A cysteine, the only one in the target sequence, lay on a strand beside a helical surface of mixed aliphatic and acidic residues. This surface, on the ribonuclease VapC from Planctomycetia, was the site for a 66-residue minibinder with three helices. All structures and outcomes were computed, and none came from a binding measurement.

Target: MIPTAILDTNVLVQAVISSPPAASARVLDAYYEHKFRLVYSSASLDELLDVLLLPTIRRRHGFSDEEVVDFIGSLLVRASCYTPEDSISAGVTRDATDTHLLALAAESGADYLVTNDHRHLLRLRRYHRTEIVTPAVFLRRLS

Starting binder: QAKIILILNELYKRVEKISEKGKGFKSKSEIEKEVKAQIDEVLLEILPEKKKDPDFEKRVEKYLKN

In silico complex, binder last:
Amino acid sequence: MIPTAILDTNVLVQAVISSPPAASARVLDAYYEHKFRLVYSSASLDELLDVLLLPTIRRRHGFSDEEVVDFIGSLLVRASCYTPEDSISAGVTRDATDTHLLALAAESGADYLVTNDHRHLLRLRRYHRTEIVTPAVFLRRLS
Amino acid sequence: QAKIILILNELYKRVEKISEKGKGFKSKSEIEKEVKAQIDEVLLEILPEKKKDPDFEKRVEKYLKN
């Protein structure tokens, strides 16, 4: 049984800019090795595209617009998209971006939400059936 | 914004249709190429709209501080 996971934008950005620690990059490697199925929403895609276009982030990865599109396209080609019904849950946290990830977890029933957000998401430990973990813990779950 | 989200939701529907129509007589690699082409096309279409959105920096504020 191949596990399903939501990847917080901070994990994908860390992987792309090759920032230590290497765990985020290893999660991306595991995805391309078919070790888990990626789950996303239109909101998570919208956020990822916004962040990869930020000048400070672009200076780190050096991708052209076409290369950003190619990266995201390669990421999504085998992923599952959900459109969470939602909005009322939007007030559960103070951070609106956290709200869309939690809504996606509830709607998709993903096994994992992988994040580096120690201040908010990781404190929950679990939301509905979704376990909230760091990249390092997630890699351990895949082995 | 809301318009971009609607475009992305339609992309999902197109991807699903391509995958369904290809089952049984296209290879997985061929289906993935068609899916990727649709994703790339839609993403290239929405990039200019994202760049001219006056609220762009507000939407990504948390990453500007990190």

Mutations were made in the binder, and each mutant was compared with the parent sequence, the best design up to that point.

## Mutant 1: L47I

L47I, in helix 2, was predicted to improve binding. The branched isoleucine kept leucine's contacts with target Leu53 and Asp65 but exchanged Val69 for Leu49, perhaps fitting this largely aliphatic patch better. The mutation was carried forward.

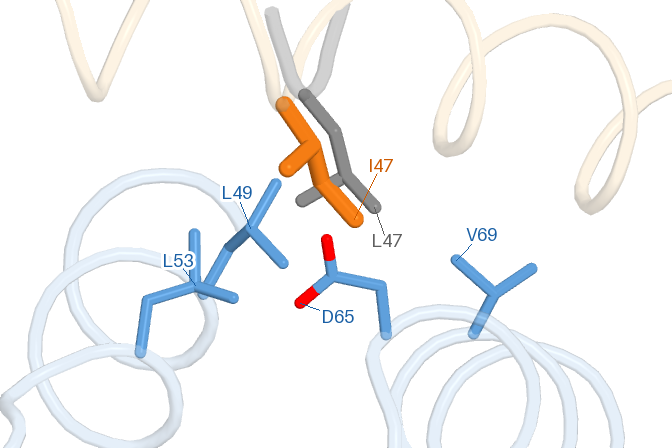
L47I near target Leu49, Leu53, Asp65 and Val69, with the old side chain gray, the new one orange and target residues blue. Only one of the repeated predictions is pictured each time, with dashes for its possible hydrogen bonds; the text counts only contacts that most of the models share.

## Mutant 2: K36F

With K36F, computed binding went down. The helix 2 lysine had formed a salt bridge with target Asp70 and lain along Gly73, Ser74 and Val77. Phenylalanine touched Asp70 and Gly73 but could not pair with the acid, a likely reason for the decline.

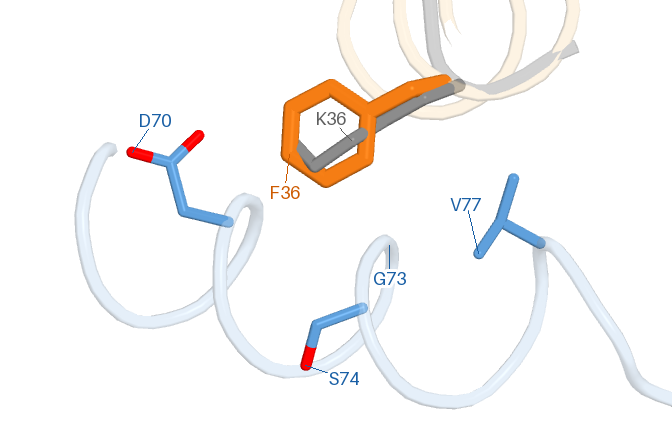
K36F beside target Asp70, Gly73, Ser74 and Val77.

## Mutant 3: E32D

E32D left predicted binding essentially unchanged. The shorter acid in helix 2 packed less against target Arg78 but retained their salt bridge and the contact with Val77, suggesting some latitude in length.

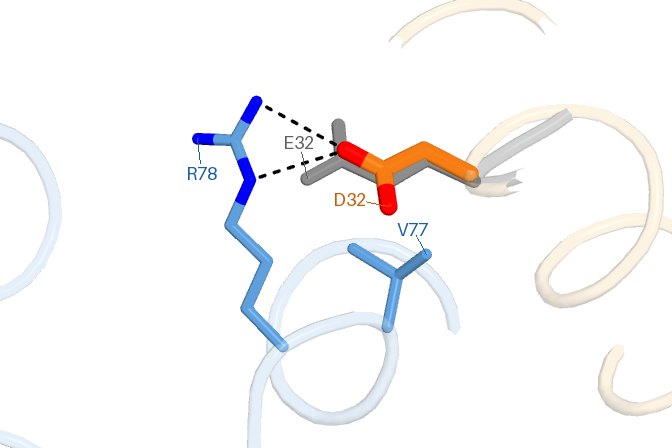
E32D with target Val77 and Arg78.

## Mutant 4: K62L

K62L was strongly disfavored by the calculation. In helix 3, lysine had rested against target Thr97 and hydrogen-bonded to it, which a leucine side chain cannot do. The mutant could not be placed reliably on the target, so the cause remained uncertain.

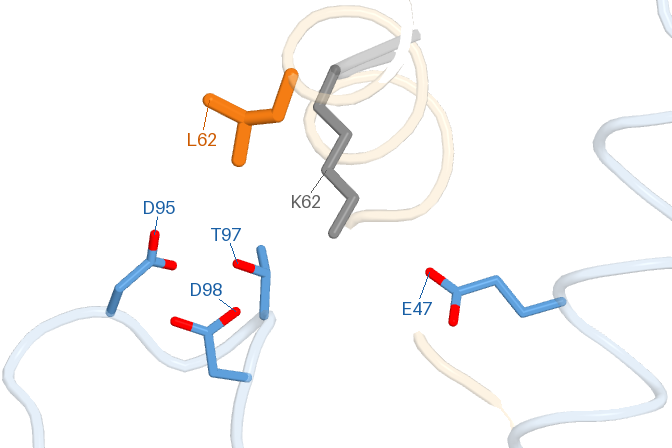
K62L near target Glu47, Asp95, Thr97 and Asp98.

## Mutant 5: Y63D

Y63D made the design far less likely to bind, by the model. The helix 3 tyrosine had touched target Thr9, Asn10 and Val51 and hydrogen-bonded to the Asn10 backbone. No dependable complex emerged with aspartate, which may have been too small and charged for the ring's place in this parent.

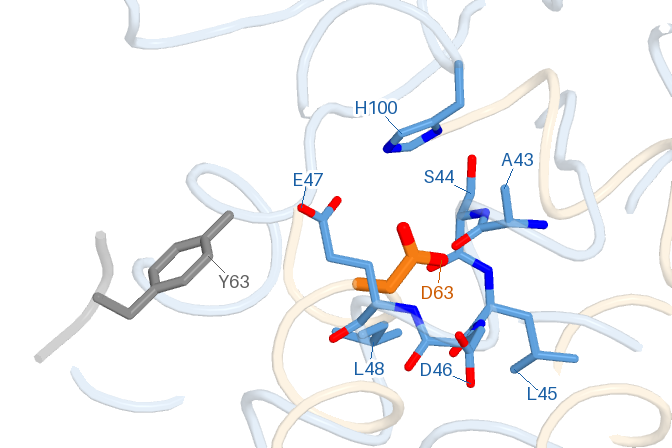
Y63D overlaid on the parent's pose, near target Leu45, Asp46, Glu47 and Leu48.

## Mutant 6: V60L

The calculation was indifferent to V60L. Both aliphatic residues met target Asp50, Val51 and Leu54 from helix 3, so the extra carbon was apparently accommodated without reaching a new partner.

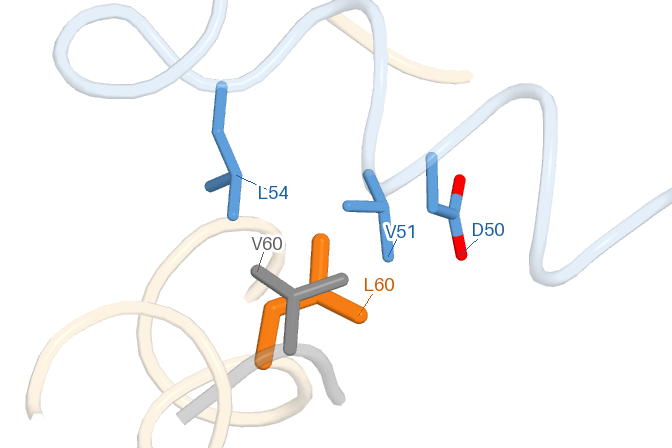
V60L against target Asp50, Val51 and Leu54.

## Mutant 7: K50P/R59E

K50P/R59E was predicted to impair binding severely. Binder Lys50 had formed salt bridges with target Asp46 and Asp50, and binder Arg59 with Asp50. The mutant had no well-defined placement. Proline could have disrupted helix 2 and glutamate could have repelled the acids, but these effects were not separated.

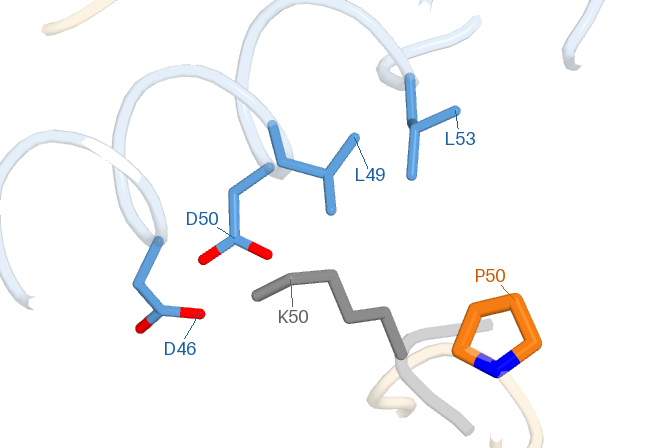
K50P overlaid on the parent's pose, with target Asp46, Leu49, Asp50 and Leu53.

## Mutant 8: I47M/R59W

Computed binding fell sharply with I47M/R59W. Flexible methionine replaced the isoleucine lying against target Leu49, Leu53 and Asp65, while tryptophan removed the charge paired with target Asp50. The binding geometry became uncertain. Loss of binder Arg59, shared with the preceding mutant, was a plausible but unisolated cause.

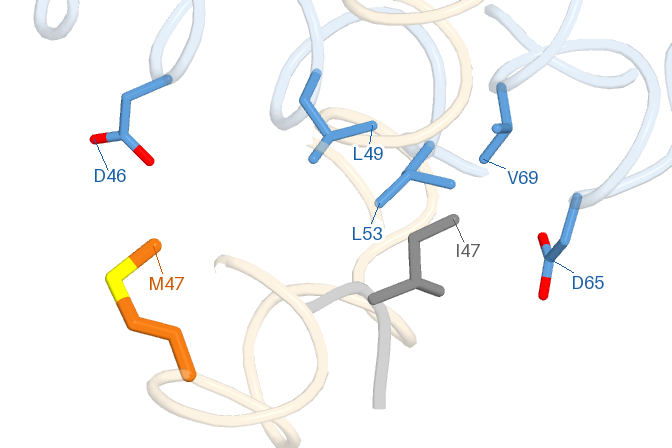
I47M overlaid on the parent's pose, near target Leu49, Leu53 and Asp65.

## Mutant 9: L8F/K36R

L8F/K36R was about as likely to bind as the parent sequence, by the model. In helix 1, phenylalanine covered the same target residues as leucine: Ser42, Leu45 and Asp46. Arginine preserved the salt bridge to target Asp70 and added a hydrogen bond to its backbone. Each position thus kept its general chemistry.

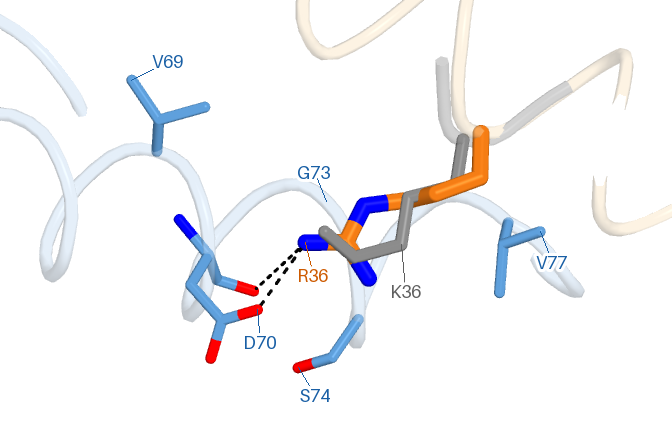
K36R with target Asp70, Gly73 and Val77.

## Mutant 10: L8N/Y12F

L8N/Y12F was computed to be unfavorable. Leucine had lain against target Ser42, Leu45 and Asp46, and tyrosine had touched Cys81 and hydrogen-bonded to its backbone. Neither replacement held a persistent contact, and binder Ile5 and Asn9 also lost theirs. Helix 1 seemed to loosen, possibly because polar asparagine was a poor partner for target Leu45.

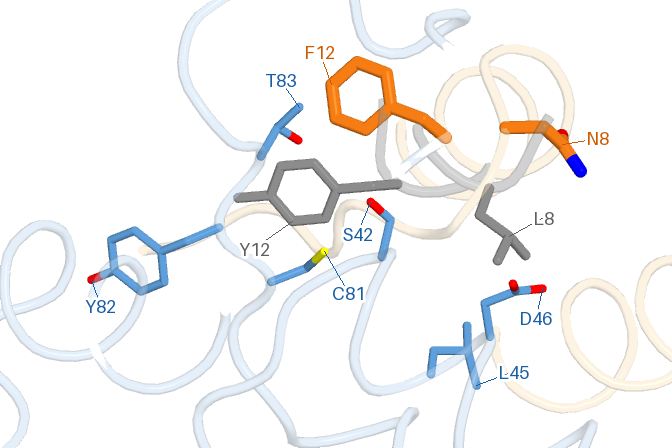
L8N/Y12F near target Ser42, Leu45, Asp46 and Cys81.

## Mutant 11: I39F/Y63F

I39F/Y63F made little difference to computed binding. In helix 2, the ring at position 39 extended the contact with target Leu76 to Gly73 and Val77. Phenylalanine at 63 lost the hydrogen bond to the target Asn10 backbone but kept tyrosine's packing and added Glu47. Gains and losses may have cancelled.

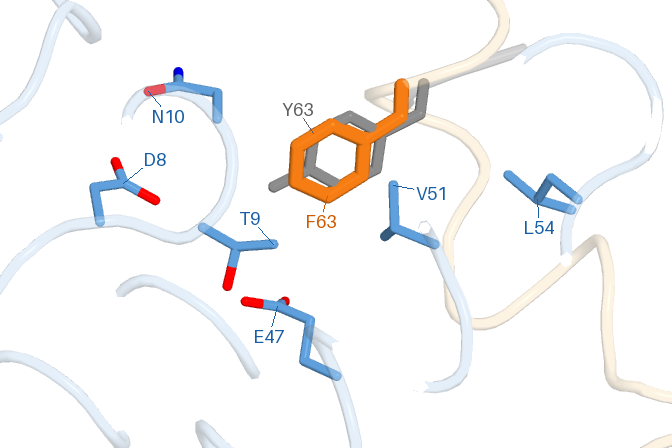
Y63F among target Thr9, Asn10, Glu47 and Val51.

## Mutant 12: Y12F

Y12F alone was favored by the calculation. The hydrogen bond to the target Cys81 backbone disappeared, but the ring now met Ser41, Ser42, Leu45, Leu76, Tyr82 and Thr83 as well as Cys81. Removing the hydroxyl probably let it settle into this partly hydrophobic pocket, and the result implicated L8N in the decline of mutant 10. Y12F joined L47I in the parent sequence.

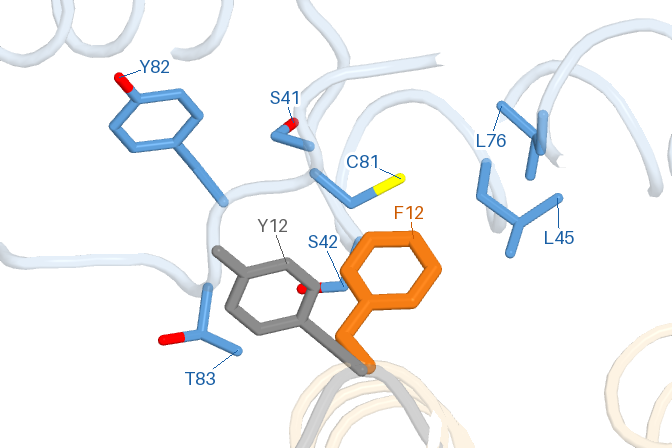
Y12F among target Ser41, Ser42, Leu45, Leu76, Cys81, Tyr82 and Thr83.

## Mutant 13: I4V/I46Q

I4V/I46Q lowered computed binding greatly. Binder position 4, in helix 1, only grazed target Asp46 with either residue. In helix 2, glutamine largely gave up isoleucine's contact with target Leu49, and binder Ile47 lost that contact too. Poorer hydrophobic cover of Leu49 may have contributed, although neither mutation was tested alone.

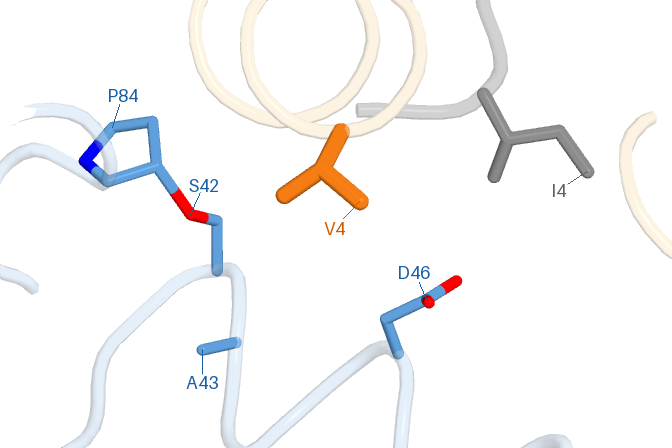
I4V near target Ser42, Ala43, Asp46 and Pro84, with the parent overlaid on the mutant's pose.

## Mutant 14: Y63D

Y63D, now in the parent containing Y12F, was computed to be highly unfavorable. The ring that had met target Thr9, Asn10 and Val51 was removed and, as in mutant 5, no reliable arrangement was found.

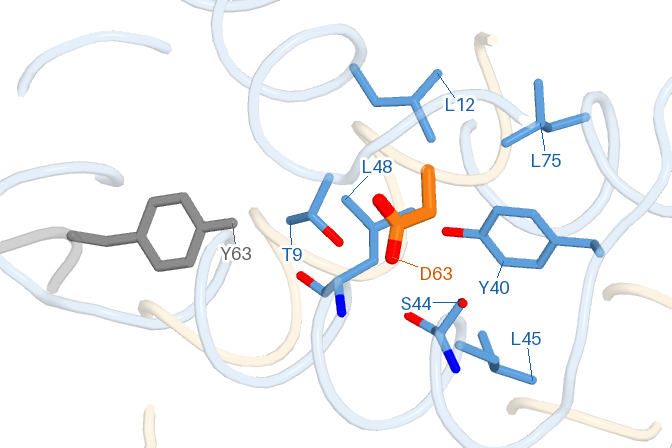
Y63D overlaid on the parent's pose, near target Thr9, Ser44, Leu45 and Leu48.

## Mutant 15: L8I/Y63D

With L8I/Y63D, computed binding went up. Isoleucine kept leucine's contacts with target Leu45 and Asp46 and added Ser42. Aspartate left the tyrosine's site to lie against target Leu54 and Thr56, hydrogen-bonding to the Thr56 side chain and backbone. Binder Val60 and Leu64 reached target Pro55, suggesting that helix 3 had shifted.

Since Y63D alone had been disfavored in the same parent, its effect depended on L8I. The contacts did not explain this long-range coupling, and L8I was not tested alone. Both mutations were carried forward.

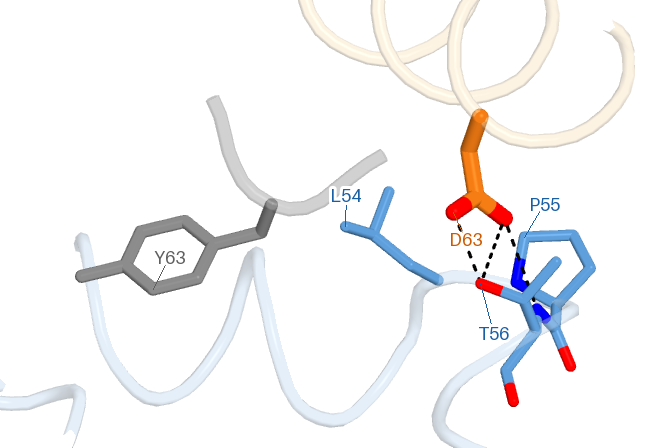
Y63D with target Leu54, Pro55 and Thr56, with the parent overlaid on the mutant's pose.

## Mutant 16: K51Y

By the model, K51Y was much less likely to bind. The helix 2 lysine had paired with target Asp65 while lying close to the like-charged Arg58. With neutral tyrosine the binder's placement was unresolved, suggesting that the salt bridge outweighed the repulsion or that the ring fitted poorly.

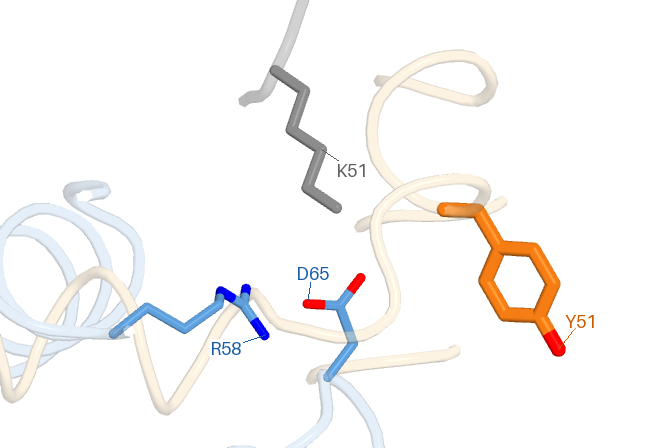
K51Y overlaid on the parent's pose, beside target Arg58 and Asp65.

## Mutant 17: N9K/K36F

The calculation heavily disfavored N9K/K36F. In helix 1, asparagine had hydrogen-bonded to target Ser42 and touched Thr83, while binder Lys36 had paired with target Asp70. No trustworthy complex was obtained. K36F alone had cost less in an earlier parent, hinting at an added penalty from N9K.

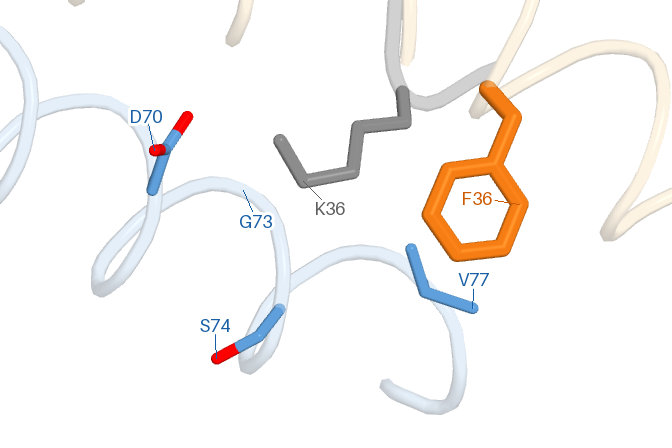
K36F near target Asp70, Gly73, Ser74 and Val77.

## Mutant 18: N9K/K51Y

N9K/K51Y was predicted to impair binding greatly. It replaced the binder residues that bonded to target Ser42 and Asp65, and the model settled on no clear arrangement. Because K51Y alone had a similar effect, the contribution of N9K could not be judged.

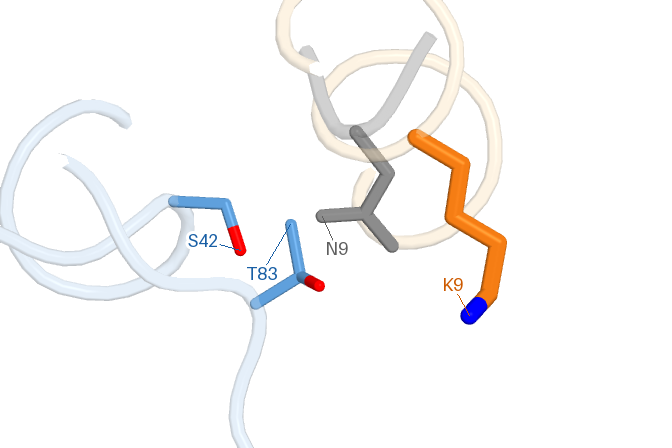
N9K overlaid on the parent's pose, with target Ser42 and Thr83.

## Mutant 19: F12L/L44D

For F12L/L44D, computed binding dropped steeply, and the complex was poorly defined. Leucine offered less surface than phenylalanine to the pocket around target Cys81. In helix 2, aspartate put a negative charge where leucine had met target Val69 and the acidic Glu66. Either change could have been responsible.

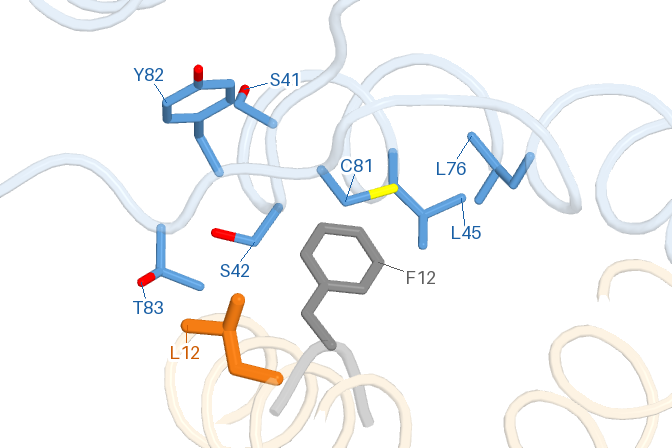
F12L overlaid on the parent's pose, near target Leu45, Leu76 and Cys81.

## Final design and target preferences

The best design was mutant 15, carrying L8I/Y12F/L47I/Y63D. It had a confidently modelled interface and was far more likely to bind than the starting design, by the model.

Final binder: QAKIILIINELFKRVEKISEKGKGFKSKSEIEKEVKAQIDEVLLEIIPEKKKDPDFEKRVEKDLKN

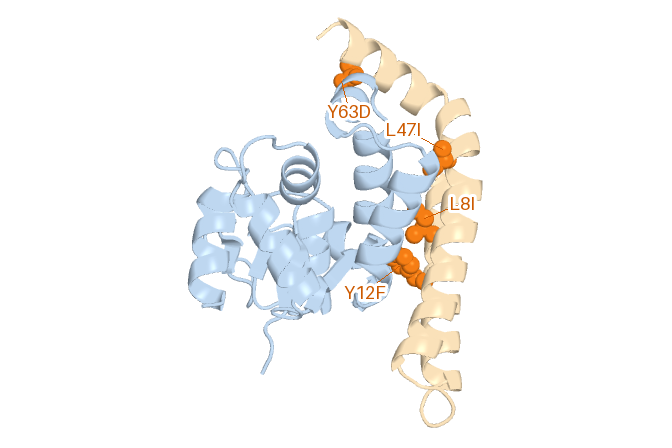
The final complex, with the target pale blue, the binder pale orange and side chains that differ from the start as orange spheres.

The predictions favored a hydrophobic center: phenylalanine at binder position 12 in the pocket by target Leu45, Leu76 and Cys81, a nonpolar residue at 8, and isoleucine at 47 against target Leu49 and Leu53. Binder Ile39, Leu43 and Leu44 extended this surface, although Leu43 was never varied.

Around that center, the calculations favored positive charges at binder positions 36 and 51, facing target Asp70 and Asp65. Paired mutations suggested the same for positions 50 and 59, facing target Asp46 and Asp50. Binder Asn9 and an acid at 32 supplied polar contacts with target Ser42 and Arg78. Position 63 suited an aromatic ring in the original arrangement, and aspartate, bonded to target Thr56, was favored only alongside L8I.

The predictions argued against replacing the interface lysines with hydrophobic or aromatic residues. Less directly, they also argued against proline within helix 2 and against polar residues at binder positions 8, 44 and 46.